# Substitutions in an antibody Fv against ribosomal protein bS6

The target is small ribosomal subunit protein bS6 from a Gammaproteobacteria bacterium.

Target sequence: MDNVMKFYELLLMFDVNQDESTTTSTVDKYKSIIENKKGSVDRQEDWGTIKLAYMINKNNKARYILLNFQGNNEILDELTNLIKFNDSIIRHIFINQEQKITEPSIMMSNKERA

Starting Fv, numbered sequentially along each chain: VH: QVQLVQSGAEVKKPGSSVKVSCKASGGKFRNSMISWVRQAPGQGLEWMGWIFPNSDFENYAQKFQGRVIITADESSNTAYMELNSLKSEDTAVYYCAKSQYPGGSLFADDAWSKLAIWGQGTMVTVSS VL: DIVLTQTPLSLPVSLGDQASISCRSSQSSEDGNIIIFLHWYLQKPGQSPKLLIYKVSNRHSGVPDRFSGSGSGTDFTLKISRVEAEDLGVYFCSQHIFLEAITFGAGTKLELK

Modelled complex:
Amino acid sequence: MDNVMKFYELLLMFDVNQDESTTTSTVDKYKSIIENKKGSVDRQEDWGTIKLAYMINKNNKARYILLNFQGNNEILDELTNLIKFNDSIIRHIFINQEQKITEPSIMMSNKERA
Amino acid sequence: QVQLVQSGAEVKKPGSSVKVSCKASGGKFRNSMISWVRQAPGQGLEWMGWIFPNSDFENYAQKFQGRVIITADESSNTAYMELNSLKSEDTAVYYCAKSQYPGGSLFADDAWSKLAIWGQGTMVTVSS
Amino acid sequence: DIVLTQTPLSLPVSLGDQASISCRSSQSSEDGNIIIFLHWYLQKPGQSPKLLIYKVSNRHSGVPDRFSGSGSGTDFTLKISRVEAEDLGVYFCSQHIFLEAITFGAGTKLELK
């Protein structure tokens, strides 16, 4: 049954060699897909550009975007497919959550990053 | 009180594979990072890789890339580490270890970053 | 790859001594935009490792206050103010690189003279 809404946390790691507007428009596209298919976005965070200890696809930095959203399998499948074929996204993690999450993450609430 | 219980000791021949299991009891794997760490006799700890069981995300140490497969079965609360093409230098105790989340977001605190709970270890001996 | 260098590799002590264990990383934690955490683990003889200190200086639940951690940048220290018999074993520093990898030092064996 792909109509059941569930809570998800999505972390996206973007290639920093693209314009910031390209990253923003990609995130806006994903949010629109969620909302147009009756989901909702509960939290969005931009952690900025962070160094990687290892190179990933010739990148030593990534821009991290965190989204929490409500969606069904149709939304998740579409996002997964779009992310998979987006060369600007180095890595991603979907995590199914048991409840809505709106409080700032440790990356935002502490205001301190190493 | 989550405990990690690993499968029993194994003796293997070079070139074969081993699959070690790690079952959580008293709690769920969900919202946890599960790492596999090995220790050769008289040696230190060597991280092999980790998995987030409630996502499709896993990562492996470069040394083991291509030889190790880490999986998880949420329905049985069991994680697995499979090491292929065994060599005598793969003789070691293999540990599973997990982070401890209070629940909720992975990024609500730094609980994901620390290996708070360790299995008892599984001795794998590779000899001809 | 990040390398963690522990010194000394062996630390003979008498009970009641103060002990100090050093961990040096090839990657500075003060290099701005890297998300990286340093932890300490203790492996007692015949046992699995146990978390001791997380994020440089925070004691894990149940760890006595005679254990303290400090450091920044590339240099980190674990101190035991008064060594007890239950403290004997091998101490490992570890760096956890956010969503990438975990690295361990070679270990420091705390043992009786």

All structures and outcomes here are computed rather than measured, so every effect on binding is a prediction.

## CDR-H3 and CDR-L3

Trial 1 makes VH L106F in the starting design and is predicted to strengthen binding. Both leucine and phenylalanine at this CDR-H3 position rest against target Ile95, with a backbone hydrogen bond to target Glu9. The contacts change around them: VH Phe107 gains target Ile93 but loses Trp47 and a backbone bond to Ile106, while VL Ile35 and Leu99 reach target Trp47 and Leu11, respectively. The broader, more rigid ring may seat the loop differently. This design becomes the running best.

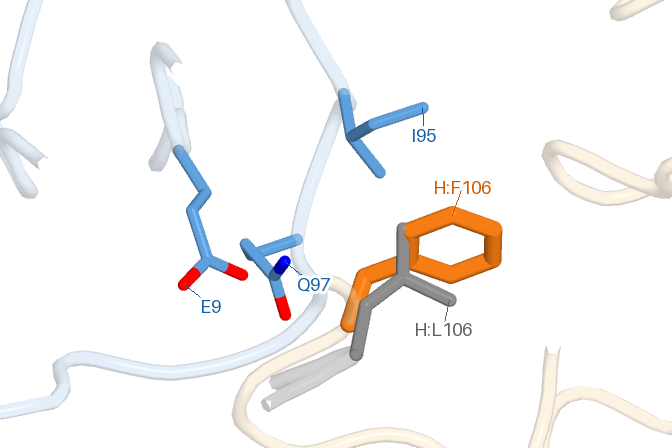
VH L106F beside target Glu9, Ile95 and Gln97, with the old side chain gray, the new one orange and target residues blue. The close-ups each come from a single predicted structure, whose polar contacts are dashed; the text goes by what most predictions agree on, which may be fewer bonds.

Trial 2, VL E100L, scores below the running best. In CDR-L3, Glu100 lies along target Leu52, Ala53 and Tyr54 and hydrogen-bonds to the backbone of the latter two. Leucine touches target Leu52, Ala53 and Ile56, but its side chain cannot form hydrogen bonds. The backbone of this target loop apparently favors a polar partner.

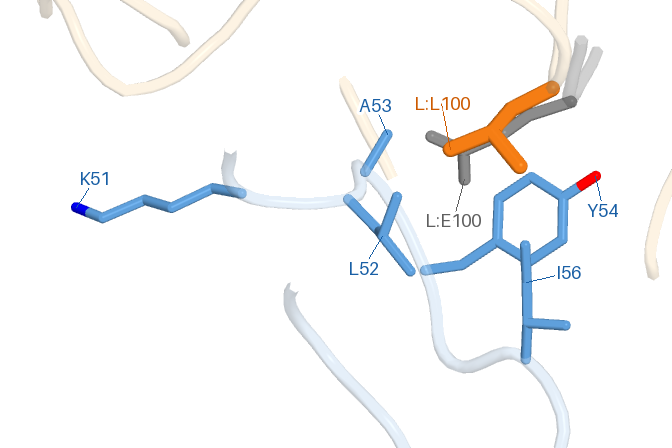
VL E100L with target Leu52, Ala53, Tyr54 and Ile56.

Trial 3 combines VH A108G with VL E100Q, and predicted binding is improved. VL Gln100 keeps both hydrogen bonds that leucine gave up and also reaches target Ile56. Where VH Ala108 only grazed the target, Gly108 forms a backbone-to-backbone bond with target Ile106, perhaps because removing the methyl group lets the chains approach. VH Trp112 and VL Phe37 now meet target Met107, and the backbone of VL Ile36 bonds to that of target Arg113. Neither substitution can be credited alone, and both are carried forward.

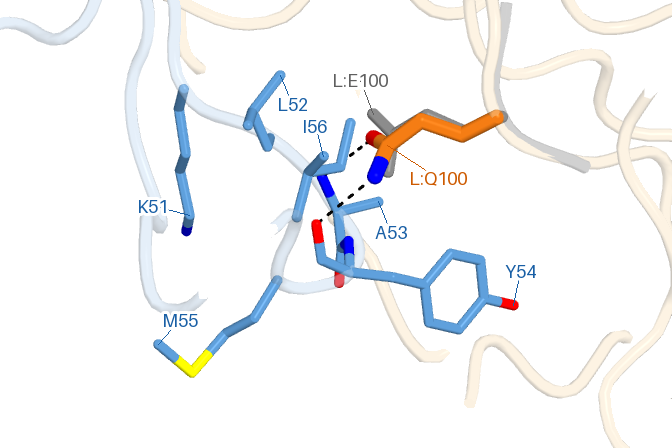
VL E100Q beside the target stretch from Lys51 to Ile56.

## CDR-L1 and the VH loops

In trial 4, VL I35V is expected to reduce affinity sharply. Ile35 of CDR-L1 nestles among target Trp47, Ile50, Met107 and Arg113, whereas valine, one carbon smaller, retains only Ile50 and Met107. VH Trp112 and VL Phe37 also leave target Met107, and VL Ile36 loses its bond to target Arg113. New contacts, including a hydrogen bond from VH Asn59 to target Tyr54, do not compensate. Isoleucine's extra reach may help hold the target's C-terminal segment against the Fv, and Ile35 stays.

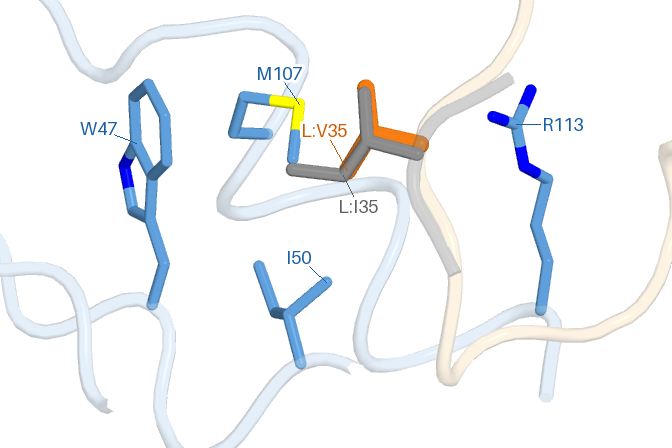
VL I35V among target Trp47, Ile50, Met107 and Arg113.

Trial 5 introduces VH F106I, which is predicted to weaken binding. Isoleucine preserves the backbone bond to target Glu9 and the packing against Ile95, so the local contacts do not explain the result. Farther off, VH Lys28 gains a salt bridge to target Glu98, but the Met107 and Arg113 contacts acquired in trial 3 disappear. A beta-branched side chain may position CDR-H3 less well than the ring does. VH Phe106 is retained.

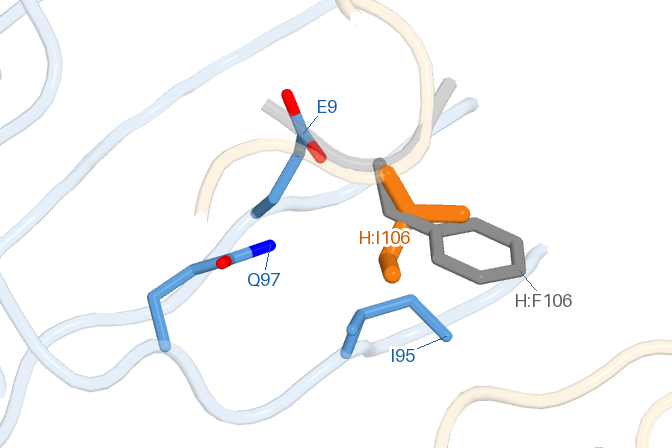
VH F106I with target Glu9, Ile95 and Gln97.

Trial 6, VH N31Y/F52I/G103S, scores above the running best. In CDR-H1, Asn31 touched target Ile95 and Asn96 and bonded to the Asn96 backbone; Tyr31 instead leans on target Glu98. In CDR-H2, Ile52 gives up phenylalanine's contact with target Ile93 and only brushes Ile95. Ser103 in CDR-H3 just reaches target Gln99, where glycine had no lasting contact.

Around them, VH Asn54 takes over bonding to the target Asn96 backbone, VH Lys28 pairs with target Glu98, and VH Asp110 meets target Ile106. VH Tyr101 loses a hydrogen bond to target Gln97, and VL Leu99 leaves target Met13. The benefit may lie in this rearrangement, but it cannot be assigned to one substitution. All three enter the running best.

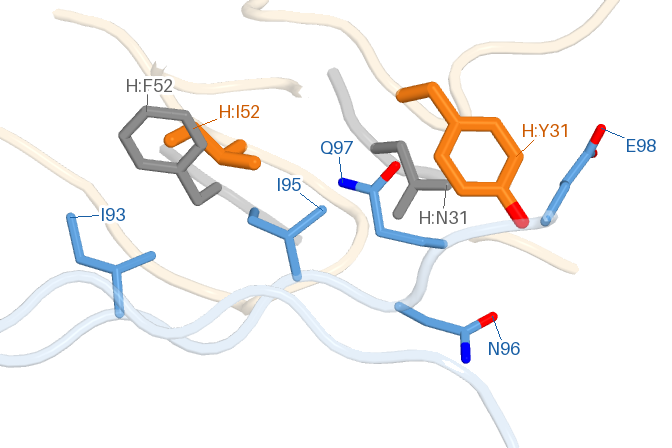
VH N31Y/F52I near target Ile93, Ile95, Asn96 and Glu98.

With VH F106L in trial 7, predicted binding is greatly reduced. Leucine still touches target Ile95, but this time the backbone bond to target Glu9 is lost and the Fv shifts on the target. VH Asn54, Asp110 and Trp112 lose contacts, although VH Ser55 and Phe107 gain some. Together with trials 1 and 5, this suggests that phenylalanine's shape supports the wider interface in a way that hydrophobicity alone does not. The running best keeps Phe106.

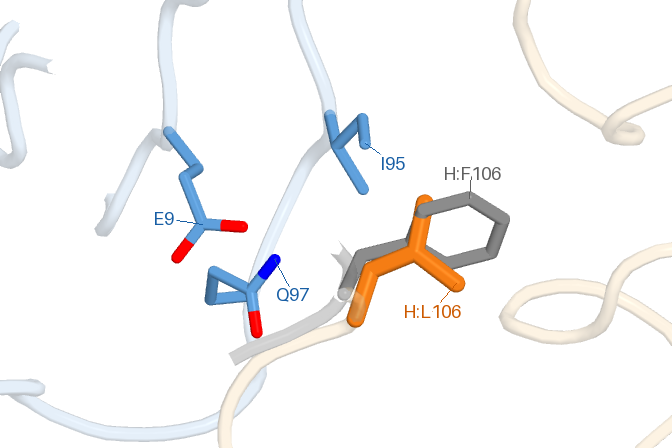
VH F106L next to target Glu9, Ile95 and Gln97.

## VL at the target's C-terminal segment and strands

Trial 8 tests VL F37Q and is expected to reduce affinity. The CDR-L1 phenylalanine lies against target Met107, Arg113 and Ala114, while glutamine finds no stable partner. VH Asp110, VH Trp112 and VL Ile35 also lose packing on this segment, and new polar contacts with target Glu98 and Lys51 do not make up for it. A flexible amide seems a poor replacement for the broad nonpolar ring, and it is dropped.

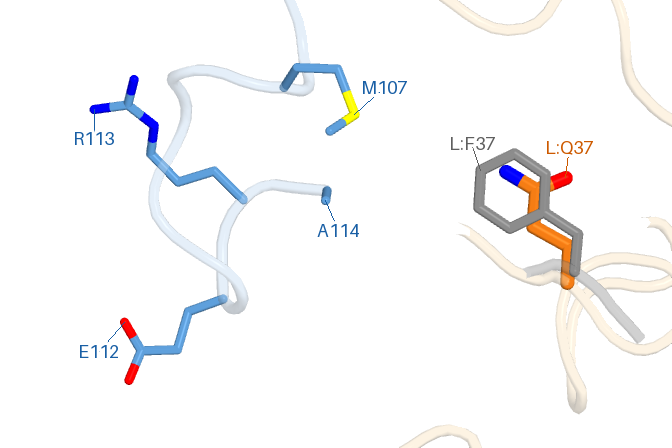
VL F37Q with target Met107, Glu112, Arg113 and Ala114.

The neighboring substitution VL I36R, in trial 9, scores below the running best. Ile36 makes a backbone-to-backbone bond with target Arg113, but arginine only skims Arg113 and Ala114. VL Phe37 loses its packing on both, and VH Asp110 ends up near the like-charged target Glu112. A positive charge beside target Arg113 may displace the segment, which would explain how a side-chain change breaks a backbone contact. VL Ile36 remains.

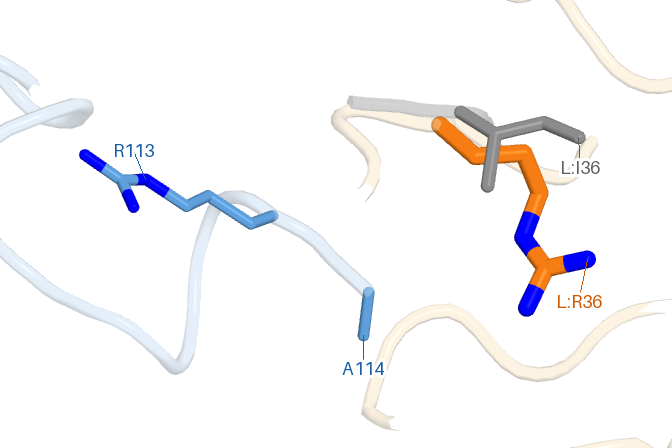
VL I36R beside target Arg113 and Ala114.

Trial 10, VL K55T/L99F, is predicted to weaken binding substantially. Lys55 in CDR-L2 forms a salt bridge with target Glu112 that the short, neutral threonine cannot. In CDR-L3, Phe99 keeps leucine's contact with target Leu11 and its backbone bond to Arg91, but trades Ile93 for Trp47. Despite gains elsewhere, VL Asn33 and Ile34 both lose contacts with target Lys51. The missing charge, the added bulk or both could be responsible, and neither substitution is kept.

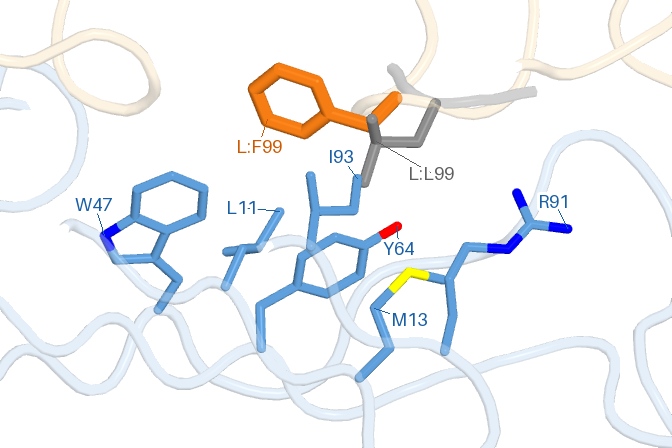
VL L99F among target Leu11, Trp47, Arg91 and Ile93.

## The VH loops and the edge of CDR-L3

Trial 11 makes VH K28T/F106L and scores far below the running best. Thr28 in CDR-H1 loses lysine's salt bridge to target Glu98 and finds no replacement. Leu106 retains the contacts with target Glu9 and Ile95, but nearby VH Gly108 loses its backbone bond to target Ile106. Because F106L alone carries a large predicted cost in trial 7, the importance of the salt bridge remains unresolved. Both substitutions are set aside.

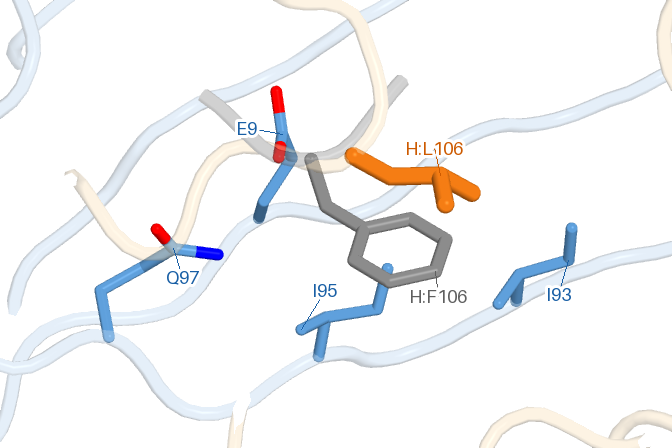
VH F106L with target Glu9, Ile93, Ile95 and Gln97.

In trial 12, VH G108P is expected to reduce affinity markedly. Proline presses against target Trp47, Ile106 and Met107, but glycine's backbone bond to Ile106 is gone. VH Tyr31 moves from target Glu98 to Ile95, and VH Asn54 and Asp110 lose their contacts. Proline has no backbone NH and restricts the loop's shape, either of which could outweigh the added packing. VH Gly108 stays.

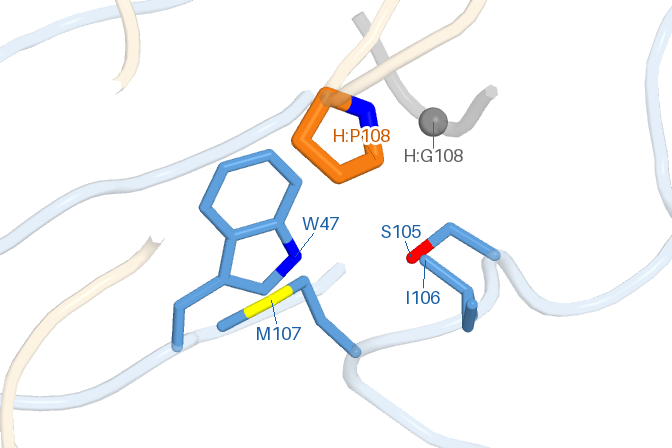
VH G108P near target Trp47, Ser105, Ile106 and Met107.

Trial 13 joins VH Y31N/N54I with VL I97N, and predicted binding is reduced. VH Asn31 loses tyrosine's contact with target Glu98 without recovering its original bond to the Asn96 backbone. VH Ile54 exchanges asparagine's bond to that same backbone for packing against target Ile95. VL Asn97 touches target Ala53 as isoleucine did and adds a hydrogen bond to its backbone. Losing the bond to target Asn96 is a plausible cost, though the three effects cannot be separated. The running best is unchanged.

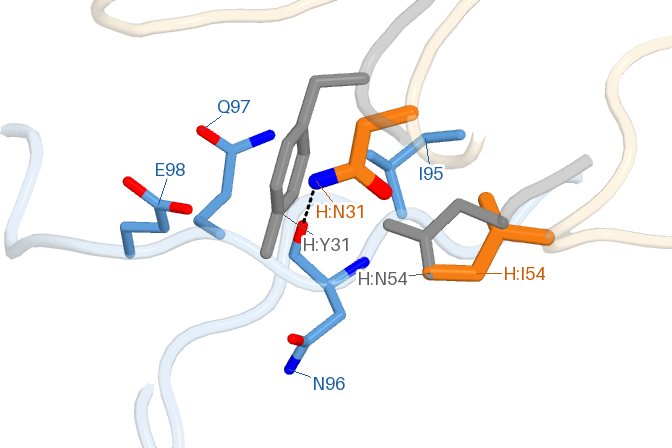
VH Y31N/N54I beside target Ile95, Asn96, Gln97 and Glu98.

Trial 14, VH F57R/S105D/F106Y, scores far below the running best. Beforehand, Phe57 in CDR-H2 covers target Arg91 and Ile93, Ser105 in CDR-H3 hydrogen-bonds to target Glu9 and Arg43, and Phe106 engages target Glu9 and Ile95. The variant cannot be placed reliably on the target, so its contacts are unknown. Arginine near target Arg91 and aspartate near target Glu9 could both be repelled, but that is only chemical inference, and tyrosine's own effect is unresolved. None is carried forward.

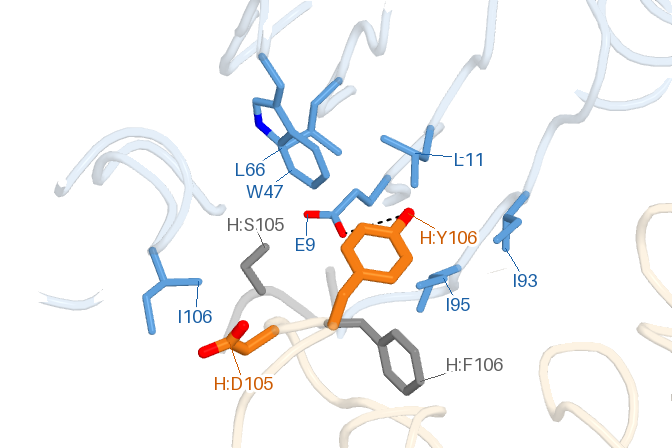
VH S105D/F106Y with target Glu9, Leu11, Trp47, Leu66, Ile93, Ile95 and Ile106.

## The whole interface

The overall best is the design from trial 6, which is predicted to bind far better than the start. It carries VH N31Y/F52I/G103S/L106F/A108G and VL E100Q.

Final Fv: VH: QVQLVQSGAEVKKPGSSVKVSCKASGGKFRYSMISWVRQAPGQGLEWMGWIIPNSDFENYAQKFQGRVIITADESSNTAYMELNSLKSEDTAVYYCAKSQYPSGSFFGDDAWSKLAIWGQGTMVTVSS VL: DIVLTQTPLSLPVSLGDQASISCRSSQSSEDGNIIIFLHWYLQKPGQSPKLLIYKVSNRHSGVPDRFSGSGSGTDFTLKISRVEAEDLGVYFCSQHIFLQAITFGAGTKLELK

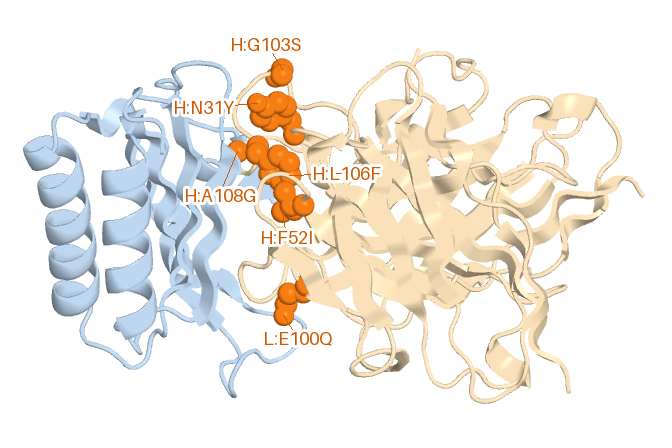
The final complex, with the target pale blue, the binder pale orange and the side chains that differ from the start shown as orange spheres.

On the target's strands, the predictions favor aromatic and nonpolar packing. The clearest preference is for phenylalanine over leucine or isoleucine at VH 106, beside target Ile95. VH Phe57 and Phe107 and VL Phe98 and Leu99 cover the adjoining surface, and VH Ser105 bonds to target Glu9 and Arg43, though none of these is tested alone. At the target's C-terminal segment, the predictions favor isoleucine at VL 35 and 36, phenylalanine at VL 37, and glycine at VH 108 for a backbone bond to target Ile106. Packing between VH Trp112 and target Met107 disappears in many lower-scoring variants, suggesting that this region is sensitive even to distant substitutions.

At the edges, the favored design supplies polar partners: VL Gln100 for the backbone of target Ala53 and Tyr54, VH Asn54 for that of target Asn96, and VH Lys28 and VL Lys55 for target Glu98 and Glu112, respectively. Most of that evidence comes from combined substitutions.

The predictions argue against shortening VL Ile35, making VL 37 polar, or placing arginine at VL 36, leucine at VL 100 or proline at VH 108. Against this target, added nonpolar contact is not predicted to pay where it costs a hydrogen bond to the target's backbone.